Designing a nanobody against a DUF2141 domain

A tryptophan on a β-strand is the lone aromatic residue at this site on the target, a DUF2141 domain-containing protein from Lewinellaceae. The site also takes in another strand, a short helical stretch and several loop residues.

Target sequence: MIAVDPPRSQPLRLEVTNVKEKTGMIWVGIYTGDDNFLIKEKAELVGVKVTASGTTYIDLPALTIGQEYSLAIFHDVDNDGEMNRNWLGLPSEPWAFSGEAITRLRLPTFSETKFRMEEDLETTTLRLRMI

Starting nanobody (VHH): QVQLVESVGGLVQPGDSLRLSCAASGPTDSIVIMAWFRQVPGKEREFVSHIFWGGSTKYADSVEGRFTISRDSAKRTVYLQMNTLAPEDTAAYYCAASKIVRRRMDGYHEYDSWGQGTLVTVSS

The predicted pose of the binder on its target:
């Protein structure tokens, strides 16, 4: 007999580097599939105030181990509140995505940016560099 | 670690106004959003209004046009000006704050600090 274990999850901390401006908000969209990718209403959103250039740390809600995710990050330097912008305009603002295959010529796909959440006995930190 | 204390509420007549305040203490410079919620006993806590550190605001449909959220420039106190009060506004009002904007897939925001609540009663 196998007891039904709840899905396990683990916190993820983002280390967002190369933050040039010390104002506004950094927004993170958390996506689980192509159908929802880069649609702001379809993401779980986290936003933090930027108070210094350099590195900003962002603590995400716990993510399900074994699940694939994509992260889309951008810095809205003039943001005074709620996320007002669509990721579709990203080339003109500082941005980052999870994954390795990043180009400035077009928005990436979920498949190009996805990663699988894996169990770690220590706090998991994912480093992303703003472009 | 941020602590929130609401002002004393009150008993008012329909049509009256009342202003609530919420004083924040502790590491208040890290706050990016503050909000008001309310709860009628036996019902779920419901969103009333929020204000971002940059001043942007949002209101529940049921209070838009009657309630105004604001804060002082030092970011230590948030206010809720409640005009044209009606019996359906009777509730415990709670102040909330967060160091992170967090919006879940269902559209609700999460807050990491809450006040104890204050009762507002509008006589029927």

Numbering is sequential along each chain and follows no antibody scheme. At the start, the binder's CDR3 loop lies beside that tryptophan, Trp27, and forms backbone hydrogen bonds with target Leu45 and Gly47. CDR2 meets target Asp80 to Glu82, while CDR1 reaches target Lys49.

Every structure here, and every gain, loss or lack of change, is computed rather than measured. Each round makes a mutation in the baseline, the best design so far.

Round 1. Problem: What does Arg103Lys do in the binder's CDR3? Solution: Predicted affinity decreases. Arginine hydrogen-bonds to the backbone of target Lys40 and Ala43, and both rests against target Leu45 and pairs with its backbone. Lysine keeps the positive charge but cannot be placed reliably, so contacts do not explain the result. The starting design remains the baseline.

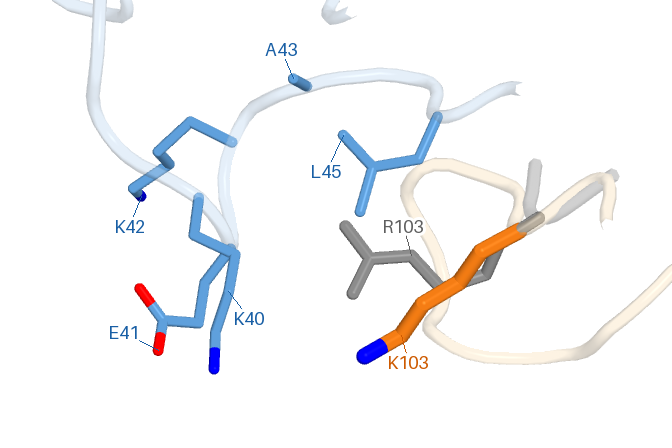
Arg103Lys near target Lys40, Ala43 and Leu45, with the old side chain gray, the new one orange and target residues blue. Only one of the repeated predictions is pictured each time, with dashes for its possible hydrogen bonds; a bond that most other predictions lack is treated as absent in the text.

Round 2. Problem: How does the hydrophobic substitution Arg103Leu fare? Solution: It is predicted to impair binding and is dropped. Leucine preserves the packing and backbone pairing with target Leu45, but its side chain cannot hydrogen-bond to Lys40 or Ala43, which probably accounts for the cost. Elsewhere, binder Trp53 gains contact with target Asp80, and binder Met105 leaves target Glu44.

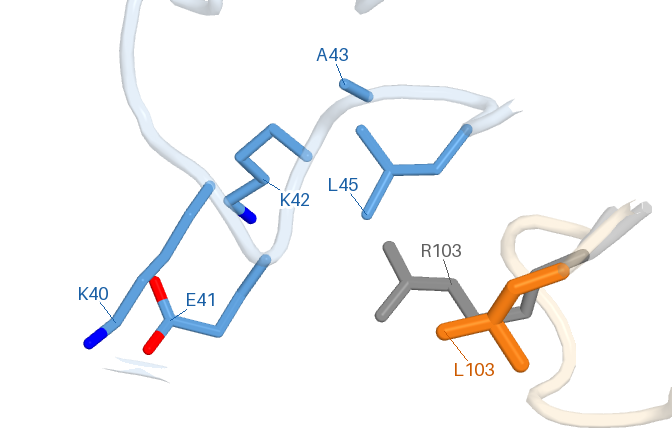
Arg103Leu beside target Lys40, Ala43 and Leu45.

Round 3. Problem: What follows from Trp53Tyr in CDR2? Solution: The modelled interaction gets stronger, and this design becomes the baseline. Tryptophan has no consistent contact with the target. Tyrosine sits against target Met25, Lys49, Asp80 and Gly81 and hydrogen-bonds to the backbone of Asn79. A smaller ring with a hydroxyl seems to suit this partly polar surface.

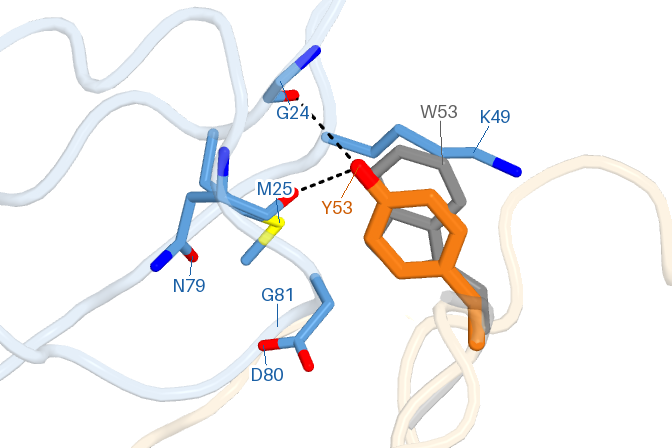
Trp53Tyr with target Met25, Lys49, Asn79, Asp80 and Gly81.

Round 4. Problem: What is the effect of Ser56Thr, further along CDR2? Solution: Predicted affinity is essentially unchanged, so serine stays. In the current baseline it hydrogen-bonds to target Glu82, whereas threonine, with its extra methyl group, simply leans on that residue. Binder Met105 also loses contact with target Ala43. The hydrogen bond appears to be dispensable.

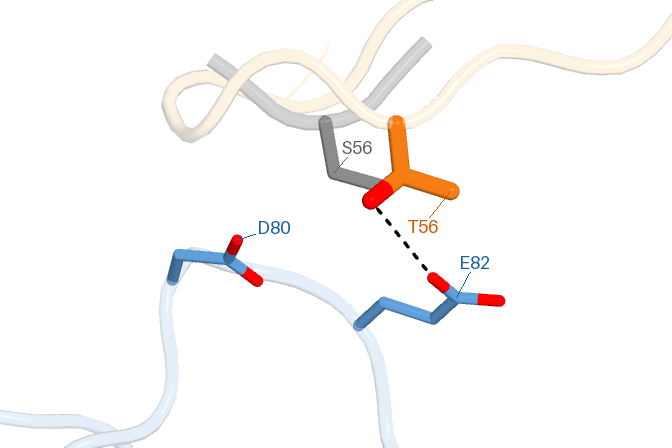
Ser56Thr near target Asp80 and Glu82.

Round 5. Problem: How does the design respond to Gly54Lys in CDR2? Solution: The mutation is expected to reduce affinity sharply and is discarded. Glycine's backbone hydrogen bond with target Asp80 gives way to a bond from lysine to the backbone of target Val77. Binder Phe52 loses target Gly81 and Glu82, and binder Ser56 loses its bond to Glu82. The long side chain may displace the loop while offering little in return.

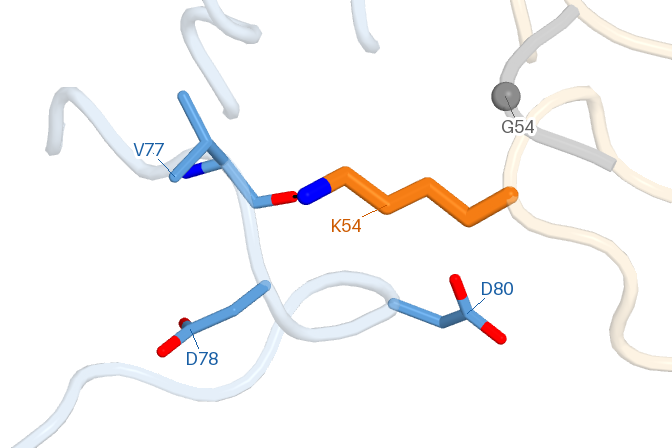
Gly54Lys alongside target Val77, Asp78 and Asp80.

Round 6. Problem: What happens with Gly54Tyr? Solution: Predicted affinity increases, and Tyr54 joins Tyr53 in the baseline. The backbone bond to target Asp80 is lost, and the new ring lies against target Asn79. Binder Phe52 and Ser56 give up the same contacts as in round 5, but now Phe52 meets target Trp27 and binder Tyr53 hydrogen-bonds to Asn79. These replacements plausibly explain why tyrosine and lysine fare so differently.

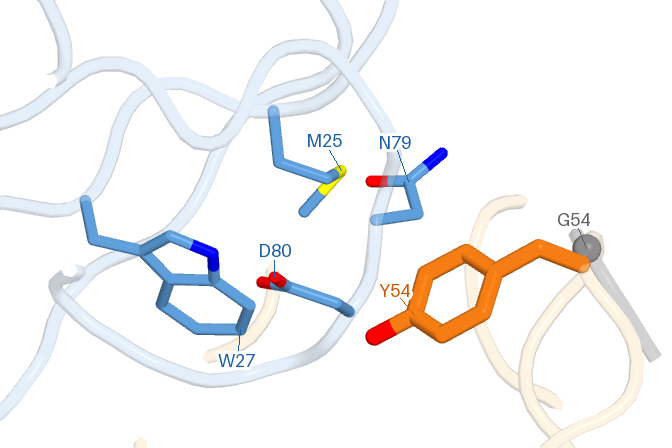
Gly54Tyr with target Met25, Trp27, Asn79 and Asp80.

Round 7. Problem: What does Val101Tyr do in CDR3? Solution: The modelled interaction stays about as strong, and valine is retained. Both residues touch target Trp27 and pair with the backbone of Gly47. Tyrosine also covers target Leu45 and Gly47, but this extra surface brings no evident predicted benefit.

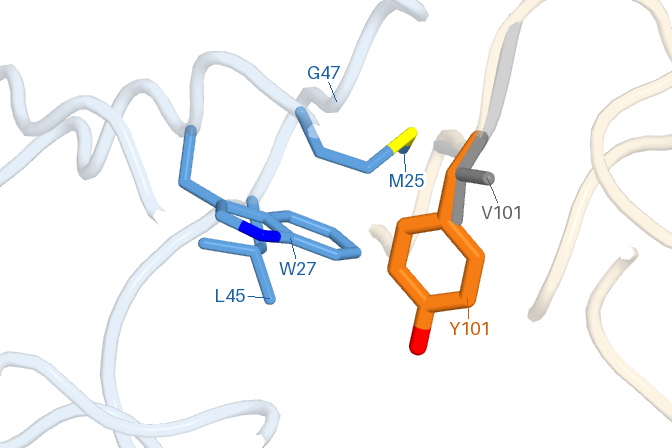
Val101Tyr beside target Trp27, Leu45 and Gly47.

Round 8. Problem: How does Asp29Glu in CDR1 compare with the baseline? Solution: It is expected to leave affinity much the same and is not adopted. Aspartate only grazes target Lys49, and so does glutamate despite its longer reach. Opposite charges near one another do not necessarily form a salt bridge.

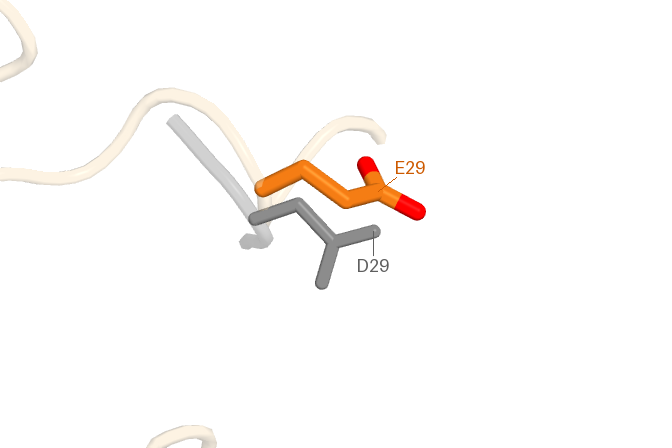
Asp29Glu, with no target residue close enough to be drawn.

Round 9. Problem: What comes of Tyr54Pro in CDR2? Solution: This variant is expected to be a much weaker binder, so tyrosine stays. Proline still touches target Asn79, but over in CDR3, binder Arg103 loses the packing and the hydrogen bond to the backbone that it makes with target Glu41 in the current baseline. Proline restricts the backbone and offers less surface than tyrosine, which may alter how the nanobody sits.

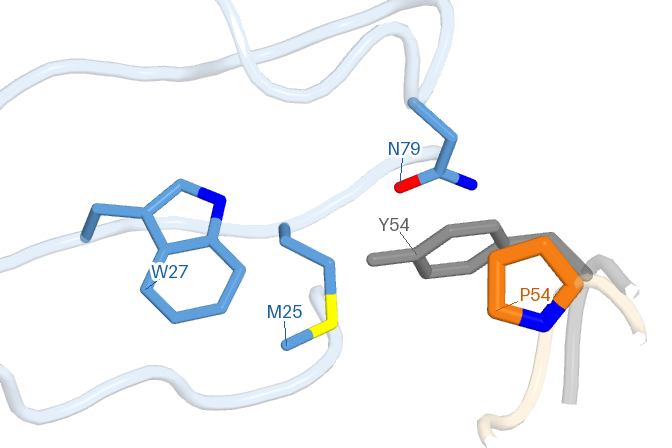
Tyr54Pro near target Met25, Trp27 and Asn79.

Round 10. Problem: What is the result of Tyr53Glu in CDR2? Solution: The modelled interaction gets weaker, and the baseline stands. Glutamate keeps contact with target Lys49 and adds a salt bridge to it, but forfeits tyrosine's contact with target Met25 and its hydrogen bond to Asn79. The charge pair apparently cannot make up for those losses.

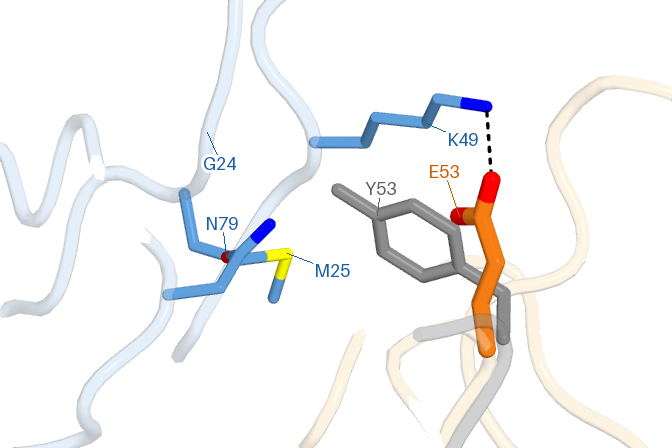
Tyr53Glu with target Met25, Lys49 and Asn79.

Round 11. Problem: How does Tyr53Pro fare at the same position? Solution: Predicted affinity decreases steeply, and the mutation is set aside. It removes the side chain that engages target Met25, Lys49 and Asn79. Proline's own placement is too uncertain to read contacts from, so any distortion of the loop remains a guess.

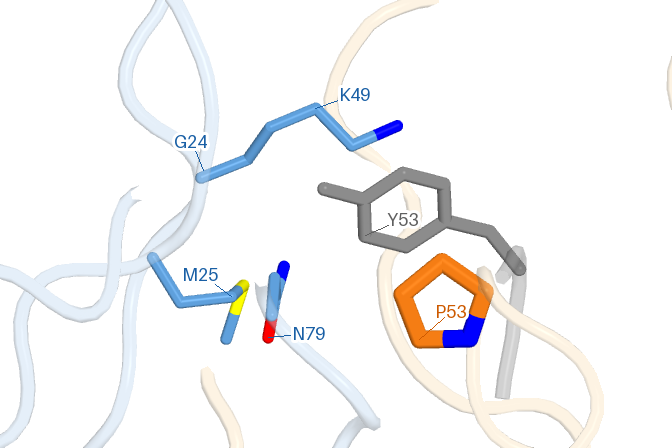
Tyr53Pro alongside target Met25, Lys49 and Asn79.

Round 12. Problem: What does Tyr54Glu do next door? Solution: It is predicted to impair binding severely and is not kept. A flexible, charged side chain replaces the ring that rests on target Asn79. Repulsion from nearby target Asp78 and Asp80 is conceivable, but no dependable arrangement emerges to support that idea.

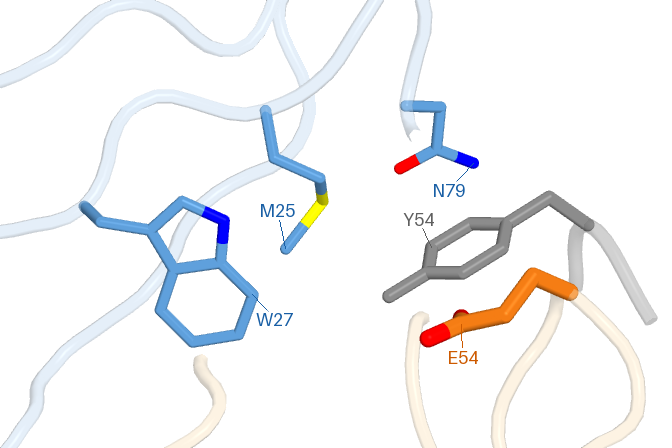
Tyr54Glu near target Met25, Trp27 and Asn79.

Round 13. Problem: What is the effect of Val101Trp in CDR3? Solution: The modelled interaction gets much weaker, so valine remains. Tryptophan keeps the contact with target Trp27 and the backbone bond with Gly47, and also reaches Leu45. Binder Asp29, Tyr53 and Tyr54 gain contacts with target Lys49, Gly24 and Met25, respectively, yet binder Arg103 loses its hold on target Glu41. Since tyrosine is tolerated here, the still larger indole may exceed the available room and shift the binder.

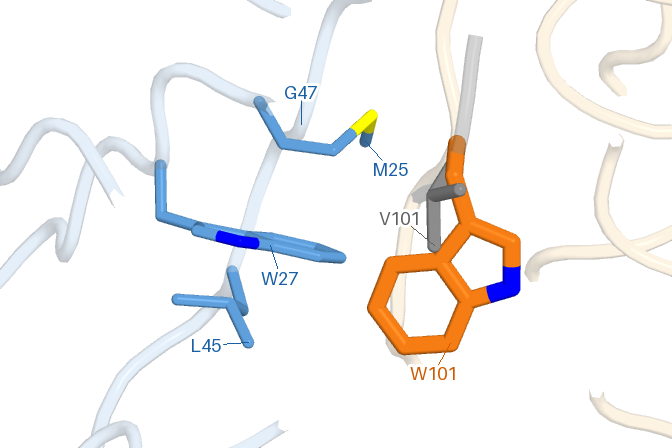
Val101Trp beside target Met25, Trp27, Leu45 and Gly47.

Round 14. Problem: How does the design respond to Arg102Thr in CDR3? Solution: The mutation is expected to reduce affinity greatly and is dropped. Arginine forms a salt bridge with target Glu44 and lies against Pro61, while the short, neutral threonine only brushes target Leu45 and Val46. Binder Met105 gains contacts with target Lys42 and Ala43, but these seem a poor exchange for arginine's charge and reach.

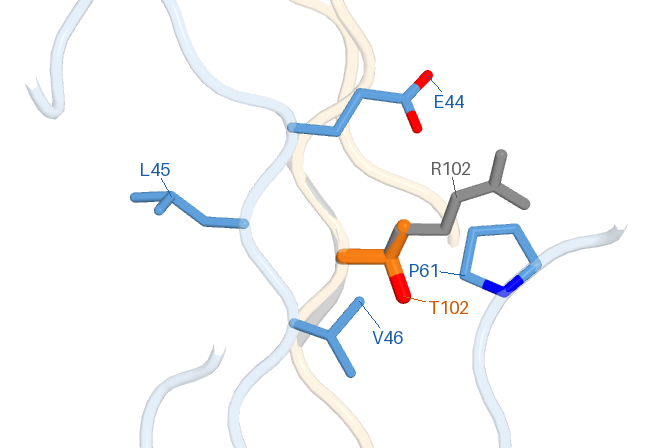
Arg102Thr with target Glu44, Leu45, Val46 and Pro61.

Round 15. Problem: What does Arg103Lys do now that the baseline carries Tyr53 and Tyr54? Solution: Predicted affinity again decreases, and arginine stays. Lysine maintains the packing and backbone pairing with target Leu45. It loses the hydrogen bonds to the backbone of target Lys40, Glu41 and Ala43, along with the packing against Glu41. Its amino group probably cannot span these carbonyls as arginine's broad guanidinium group does.

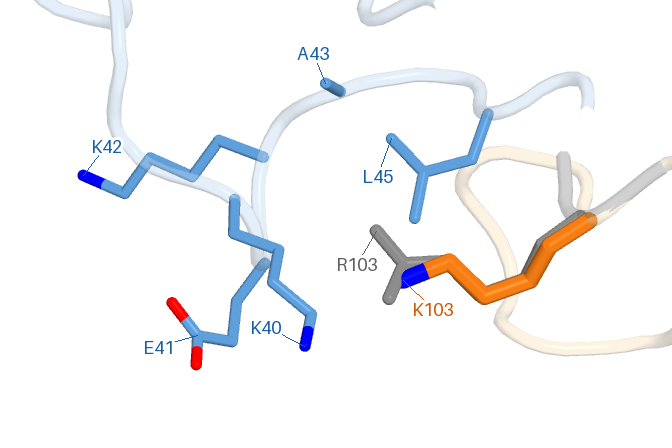
Arg103Lys near target Lys40, Glu41, Ala43 and Leu45.

Round 16. Problem: What follows from Tyr54Val in CDR2? Solution: The variant is expected to be a far weaker binder and is discarded. Valine touches target Asp80 and Gly81 instead of Asn79. Binder Phe52 moves from target Trp27 back to Gly81 and Glu82, and binder Arg103 parts from target Glu41. A small, branched hydrophobic residue seems unable to sustain the arrangement that tyrosine supports.

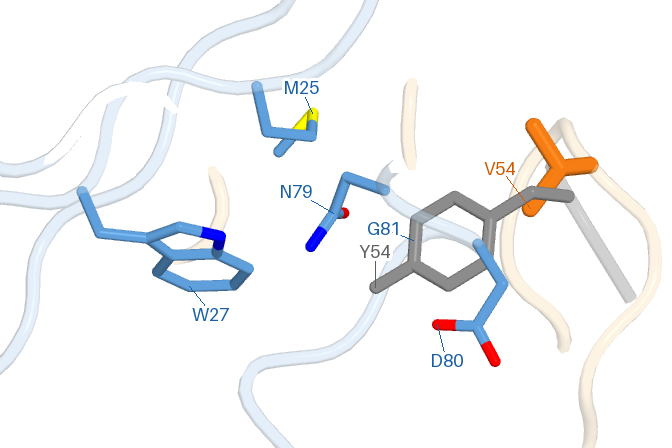
Tyr54Val with target Trp27, Asn79, Asp80 and Gly81.

Round 17. Problem: What happens with Ile100Gln in CDR3? Solution: Predicted affinity holds roughly level, and isoleucine is retained. Both side chains rest on target Val48, and glutamine adds a hydrogen bond to the backbone of target Asp59. The cost of stripping water from the amide may offset that bond.

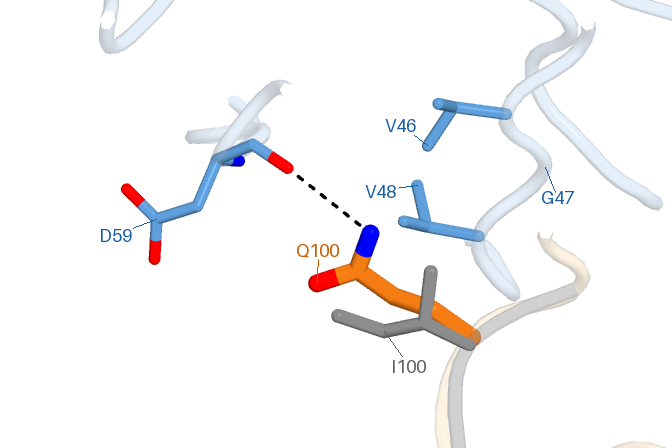
Ile100Gln beside target Val48 and Asp59.

Round 18. Problem: How does Arg103Asn in CDR3 compare with the baseline? Solution: It is predicted to impair binding and is not adopted. Of arginine's contacts, only the backbone pairing with target Leu45 survives. Binder Asp29 gains a backbone hydrogen bond to target Lys49, while binder Met105 leaves target Glu44. Asparagine can donate hydrogen bonds but is probably too short to reach target Lys40, Glu41 and Ala43.

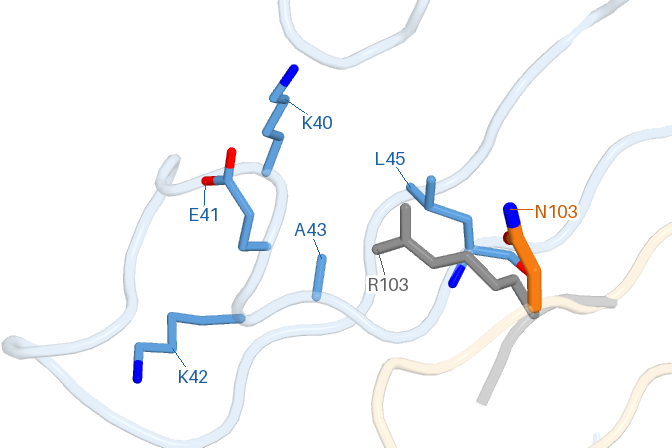
Arg103Asn alongside target Lys40, Glu41, Ala43 and Leu45.

The best design overall is Trp53Tyr + Gly54Tyr. It is expected to be a much stronger binder than the starting nanobody, although confidence in its modelled interface is only moderate.

Final sequence: QVQLVESVGGLVQPGDSLRLSCAASGPTDSIVIMAWFRQVPGKEREFVSHIFYYGSTKYADSVEGRFTISRDSAKRTVYLQMNTLAPEDTAAYYCAASKIVRRRMDGYHEYDSWGQGTLVTVSS

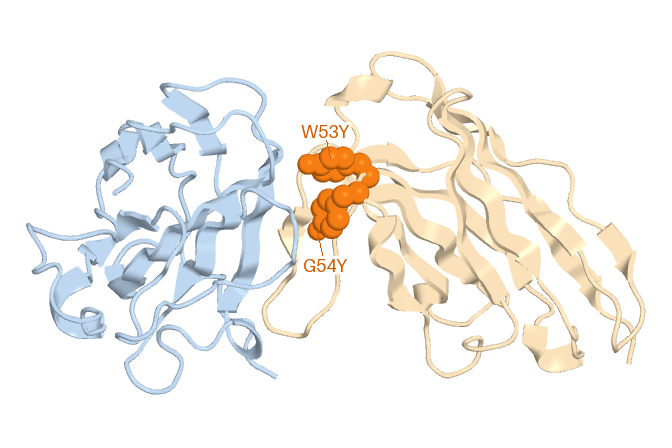
The final complex, with the target pale blue, the binder pale orange and the side chains of Trp53Tyr + Gly54Tyr as orange spheres.

Against this target, the predictions favor a CDR3 that pairs its backbone with target Leu45 and Gly47 and carries arginine at binder positions 102 and 103. Arg102 supplies a long, positive partner for target Glu44. Arg103 bonds to the target backbone at Lys40, Glu41 and Ala43, a role that lysine, leucine and asparagine do not fill. At binder position 101, valine is enough against target Trp27 and tyrosine is tolerated, but tryptophan is strongly disfavored.

In CDR2, the predictions favor tyrosine at both 53 and 54. Binder Tyr53 engages target Met25, Lys49 and Asn79, while Tyr54 rests on Asn79 in an arrangement that brings binder Phe52 onto target Trp27. They argue against glutamate or proline at either position, and against lysine or valine at 54. Binder positions 29, 56 and 100 accept the one alternative tried at each with little predicted change. Added contacts alone do not ensure higher predicted affinity, and the favored design keeps both the CDR2 tyrosines and the CDR3 arginines engaged.